The starting design is a 93-residue minibinder with three helices, and it has no reliably predicted position on its target, the bacterial large ribosomal subunit protein bL9. Every structure here is computed, and every binding outcome is inferred from those models rather than measured.

Target sequence: MKVILLKDVDNLGRVGDVKEVSAGYARNFLLRQAMVVEATPSQLKRIDSLKVQRKKEDDRRHAEAMTLAERIGTLSVTVDARAGEGGKLFGTVTTADVVAALKAQHAIEIDRRNVELDGTVRTVGDHTASIKLVGQVQASLKVEVVATEA

Starting binder sequence: SEEQERFNRAMRRALEEAREQLEEIERIEESGEPNPILREARRRAREILDELAELLRENQENASDDQKGQFMELLFRFYDLQKELREEIRRNQ

All replacements are made in the binder. Each design is compared with the incumbent, the best design so far, which at first is the starting sequence.

## Design 1: position 83

What happens when p.Lys83Thr puts a short, neutral side chain into helix 3?

Result: The replacement is expected to reduce affinity, so the incumbent stays. Neither version docks convincingly, leaving no contacts to explain this. Threonine branches close to the backbone and generally suits helices less well than lysine, which may contribute.

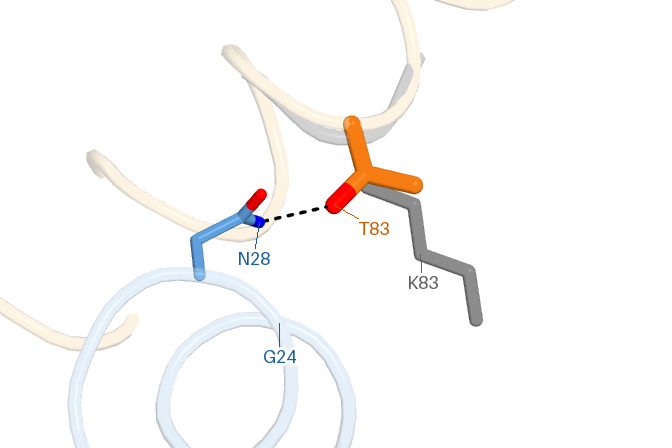
p.Lys83Thr near target Gly24 and Asn28, with the old binder laid onto the new pose, the old side chain gray, the new one orange and target residues blue. Throughout, dashed lines are the polar contacts of just the one model drawn; the description keeps to bonds found in a majority of the models.

## Design 2: position 6

How does p.Arg6Glu, a charge reversal in helix 1, fare?

Result: The predicted effect is negative, and the binder keeps Arg6. A long, positive side chain becomes a shorter, negative one. With both placements uncertain, the loss cannot be traced to any target partner.

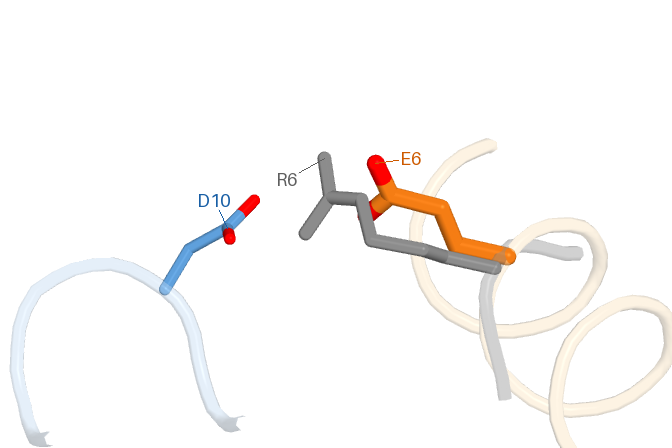
p.Arg6Glu beside target Asp10, with the old binder superposed on the new pose.

## Design 3: position 17

Does shortening an acidic side chain in helix 1 with p.Glu17Asp matter?

Result: Predicted affinity is about the same, and Glu17 remains. Aspartate holds the same charge one carbon closer to the backbone, and neither length gives the binder a dependable position on the target.

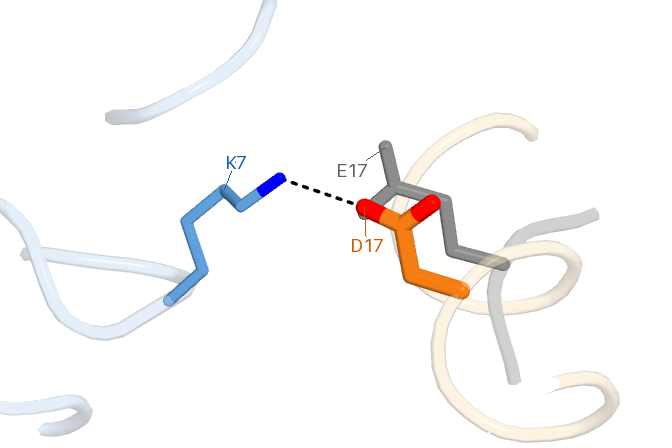
p.Glu17Asp with target Lys7.

## Design 4: position 69

What follows when p.Gly69Tyr adds a large aromatic ring to helix 3?

Result: This design is expected to be a weaker binder and is set aside. Glycine has no side chain, so tyrosine may demand more room than is available. Docking is too uncertain, before and after, to confirm that.

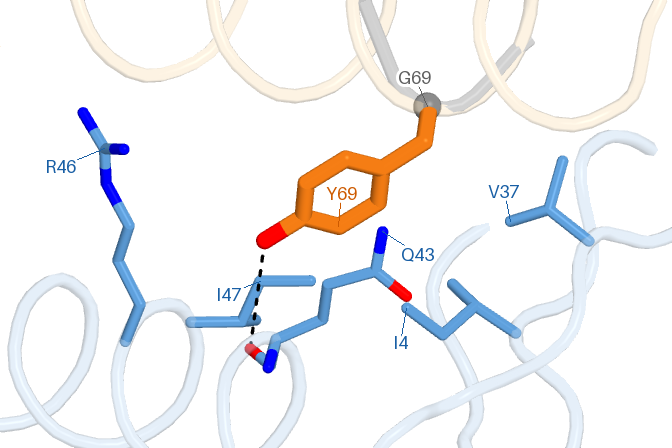
p.Gly69Tyr among target Ile4, Val37, Gln43, Arg46 and Ile47, with the old binder overlaid on the new pose.

## Design 5: position 70

How does p.Gln70His, exchanging an amide for an imidazole ring in helix 3, compare?

Result: It roughly ties with the incumbent in silico and is not adopted. Both side chains are polar and can form hydrogen bonds, but neither model is firm enough to identify a target partner.

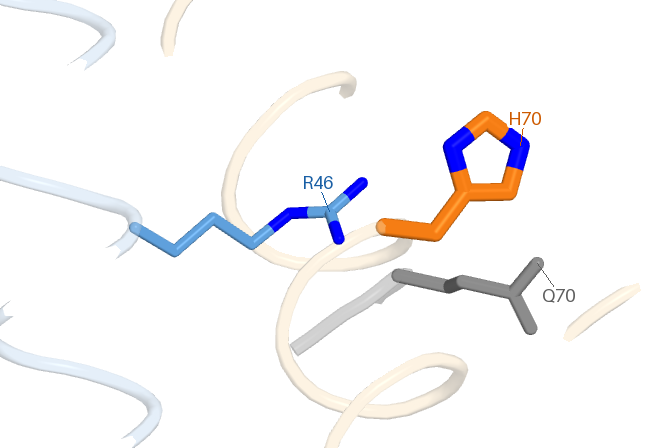
p.Gln70His alongside target Arg46.

## Design 6: position 84

What does p.Glu84Leu do by making an acidic position in helix 3 hydrophobic?

Result: The predicted effect is essentially neutral, so Glu84 stays. Leucine generally contributes most when it is buried against a nonpolar surface, and no trustworthy interface emerges here with either residue.

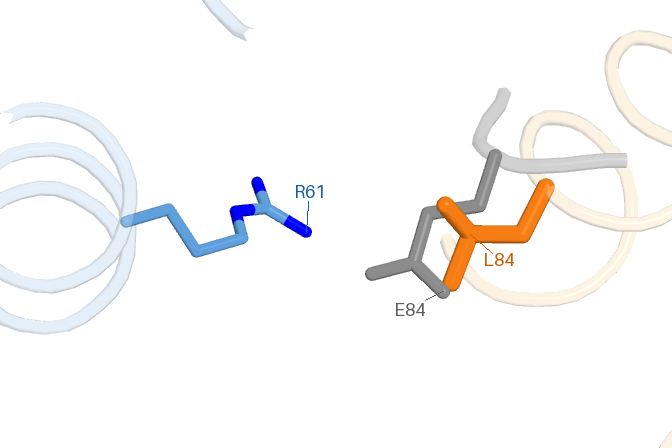
p.Glu84Leu with target Arg61.

## Design 7: position 69

Is the outcome of p.Gly69Arg, a flexible, charged addition to helix 3, different from that of tyrosine?

Result: Arginine is also expected to hurt, and Gly69 is retained. The binder's placement remains unresolved. Since two chemically different large residues both do worse, bulk is a more plausible shared cause than charge.

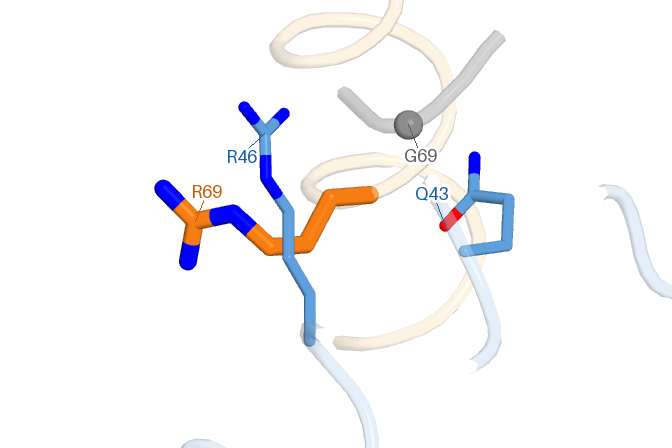
p.Gly69Arg near target Gln43 and Arg46.

## Design 8: position 7

What is the effect of p.Phe7Tyr, which adds a hydroxyl to a ring in helix 1?

Result: The design underperforms in silico, leaving Phe7 in place. Neither complex is reliable enough to show why. One possibility is that the hydroxyl loses access to water without finding another hydrogen-bonding partner.

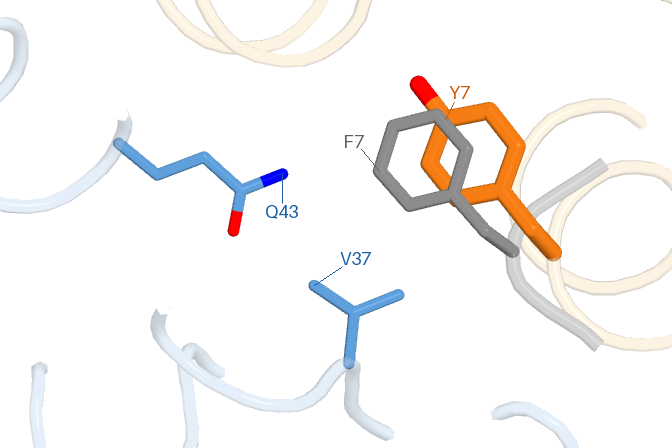
p.Phe7Tyr beside target Val37 and Gln43.

## Design 9: position 6

Can lysine stand in for arginine in helix 1, as in p.Arg6Lys?

Result: The swap is expected to reduce affinity and is dropped. Again there are no dependable contacts to compare. Lysine and glutamate both fall short, which suggests that arginine's reach or its guanidinium group matters beyond positive charge alone.

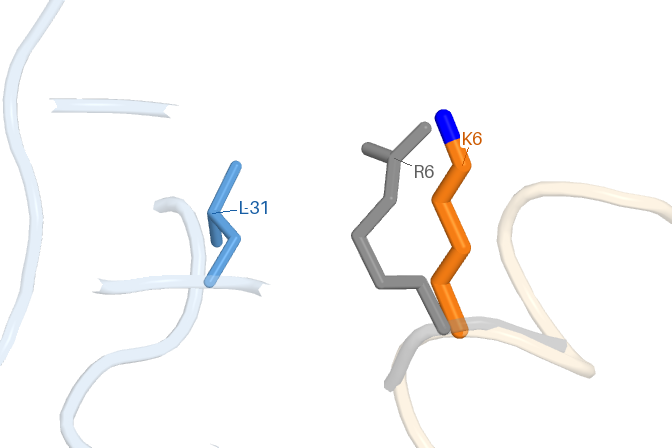
p.Arg6Lys with target Leu31.

## Design 10: position 13

How does the binder respond to p.Arg13Met, which removes a charge from helix 1?

Result: Little change in affinity is predicted, and Arg13 is kept. Methionine preserves a long, flexible side chain but lacks arginine's hydrogen-bond donors. The binding arrangement is unsettled with either.

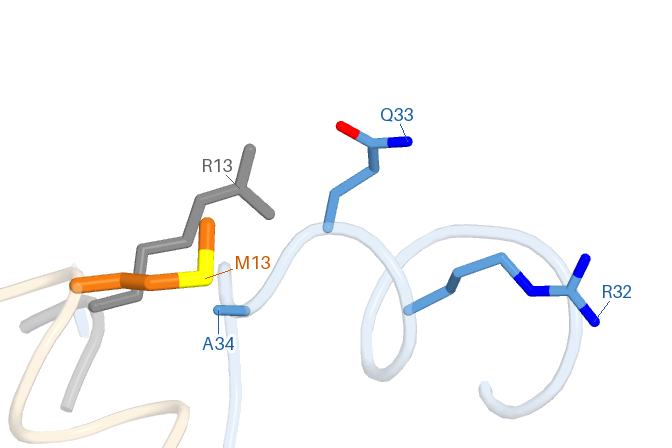
p.Arg13Met near target Arg32, Gln33 and Ala34.

## Design 11: position 91

What comes of p.Arg91Gln near the end of helix 3?

Result: The design is expected to bind about as well as the incumbent, which stays. Glutamine can still form hydrogen bonds without carrying a charge, but the docking is too doubtful to say whether it does.

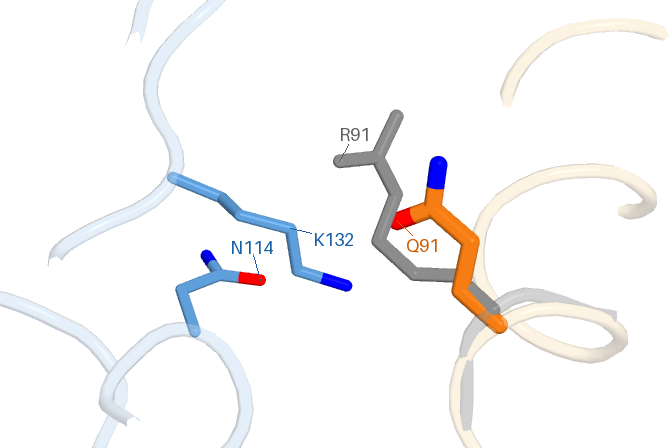
p.Arg91Gln with target Asn114 and Lys132, the old binder laid onto the new pose.

## Design 12: position 7

Does enlarging the aromatic side chain in helix 1 with p.Phe7Trp make a difference?

Result: The replacement is expected neither to help nor to hurt appreciably, and it is not carried forward. The interface is still undefined. Because tryptophan is tolerated, size alone seems unlikely to explain the result with tyrosine.

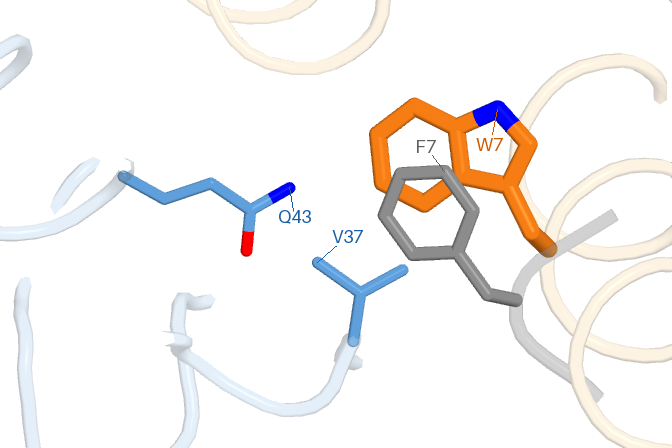
p.Phe7Trp beside target Val37 and Gln43.

## Design 13: position 68

What happens when p.Lys68Phe exchanges a charge for an aromatic ring early in helix 3?

Result: This is expected to enhance affinity greatly, and the design becomes the incumbent. With Lys68, the binder could not be placed reliably. Phe68 now rests against target Ile4, in a strand, and Gln43, in a helix.

Lysine's charged tip is costly to remove from water, whereas phenylalanine offers a flat, nonpolar face suited to isoleucine and to the carbon stem of glutamine. The ring plausibly anchors helix 3 on this patch.

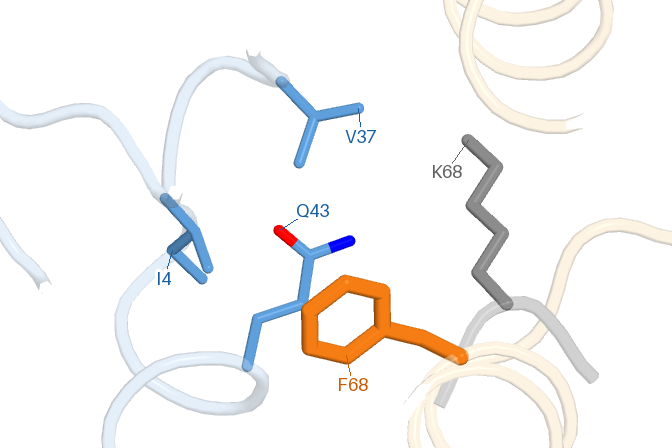
p.Lys68Phe among target Ile4, Val37 and Gln43.

## Design 14: position 49

With Phe68 in place, how does p.Leu49Ser, a smaller, polar residue in helix 2, perform?

Result: It outperforms the incumbent in silico, so Ser49 is carried forward with Phe68. Neither leucine nor serine makes a lasting contact with the target, and the interface changes occur elsewhere. Binder Arg13 now lies against target Gln33 and hydrogen-bonds to its backbone, while binder Asp66 gains a salt bridge to target Arg46. Meanwhile, binder Ala10, Ala14 and Glu17 lose their packing against target Ala34, Leu6 and Lys7, respectively.

The effect appears indirect. A smaller side chain may let the helices settle differently, though the contacts do not establish how.

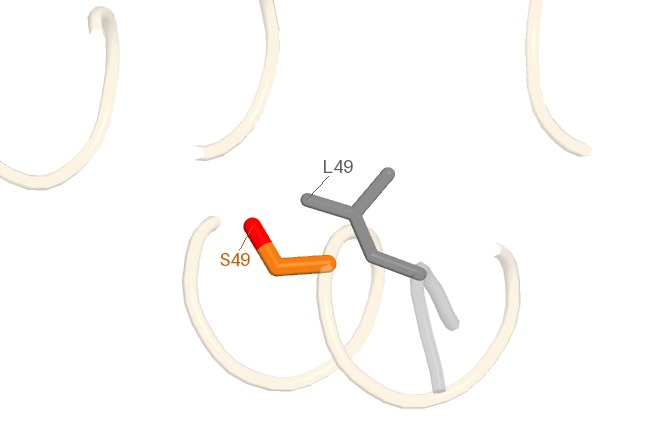
p.Leu49Ser, with no target residue near enough to be drawn.

## Design 15: position 9

What does p.Arg9Trp, placing an indole ring in helix 1, do to this incumbent?

Result: Predicted affinity hardly moves, and Arg9 stays. Arginine only grazes target Arg32, whereas tryptophan hydrogen-bonds to that residue's backbone and leans on target Ala34. However, binder Phe7 loses its contact with target Val37, and binder Arg13 loses both its hydrogen bond and its packing at target Gln33. The gains and losses may cancel.

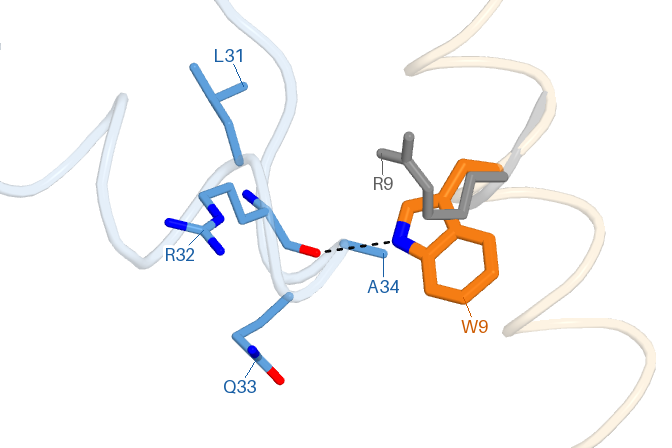
p.Arg9Trp near target Leu31, Arg32, Gln33 and Ala34.

## Design 16: position 7

Can a branched aliphatic side chain take the ring's place in helix 1, through p.Phe7Ile?

Result: The predicted effect is negative, and Phe7 is retained. Phenylalanine sits against target Val37, but isoleucine only brushes target Val37 and Gln43. Binder Arg13 also loses its packing against target Gln33.

Isoleucine probably lacks the ring's reach. Together with the neutral tryptophan and unfavorable tyrosine, both tested on the starting design, this suggests a preference for an aromatic side chain without a hydroxyl.

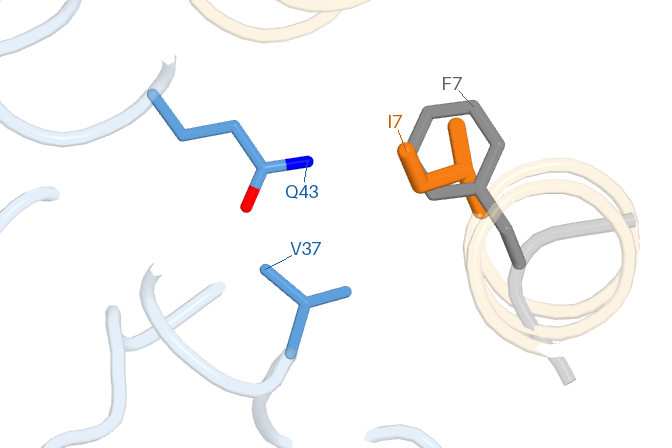
p.Phe7Ile beside target Val37 and Gln43.

## What the target favors

The best design is design 14, p.Leu49Ser/p.Lys68Phe. It is expected to be a far stronger binder than the start, and its interface is modelled with confidence.

Its sequence: SEEQERFNRAMRRALEEAREQLEEIERIEESGEPNPILREARRRAREISDELAELLRENQENASDDQFGQFMELLFRFYDLQKELREEIRRNQ

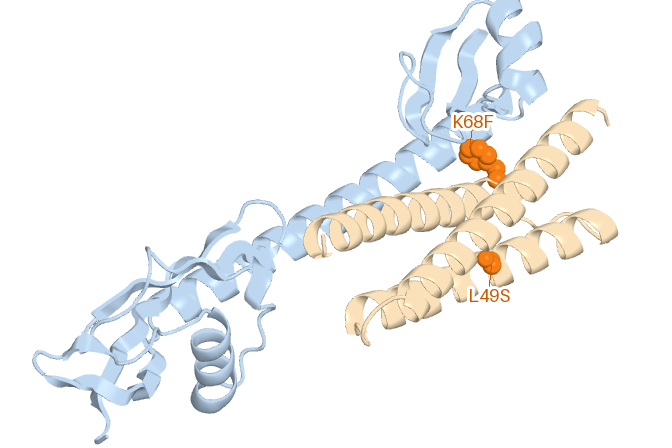
The whole final complex, with the target pale blue, the binder pale orange and the changed side chains, Ser49 and Phe68, as orange spheres.

The predictions favor a hydrophobic face on binder helix 3. The clearest evidence is for Phe68, which in this complex touches target Ile4, Val37, Gln43, Arg46 and Ile47. Further along, binder Phe71 and Leu75 cover target Leu6, and binder Met72 meets target Ile47. Binder Phe76 spans target Val15, Gly16, Ile47, Leu50 and Arg54, while binder Tyr79 lies against target Lys7, Asp8 and Val15. These supporting roles rest on modelled contacts alone.

Around that face, the model favors complementary polar groups. Binder Glu17, Asp66, Asp80 and Glu88 form salt bridges with target Lys7, Arg46, Arg54 and Arg113, respectively. Binder Arg13 hydrogen-bonds to the backbone of target Gln33, binder Arg91 to target Asn114 and the Arg113 backbone, and binder Asn92 to target Arg113. Replacing either binder arginine changes little in the starting design, so their importance is uncertain. Like charges also remain close, with binder Glu3 near target Glu38 and binder Arg91 near target Arg113.

Among the binder positions tested, the predictions favor phenylalanine over lysine at 68, a hydroxyl-free aromatic ring at 7 against target Val37, arginine at 6 and, apparently indirectly, serine over leucine at 49. They argue against isoleucine at 7 and, on the less certain starting structure, against tyrosine at 7, bulky residues at 69, glutamate or lysine at 6, and threonine at 83.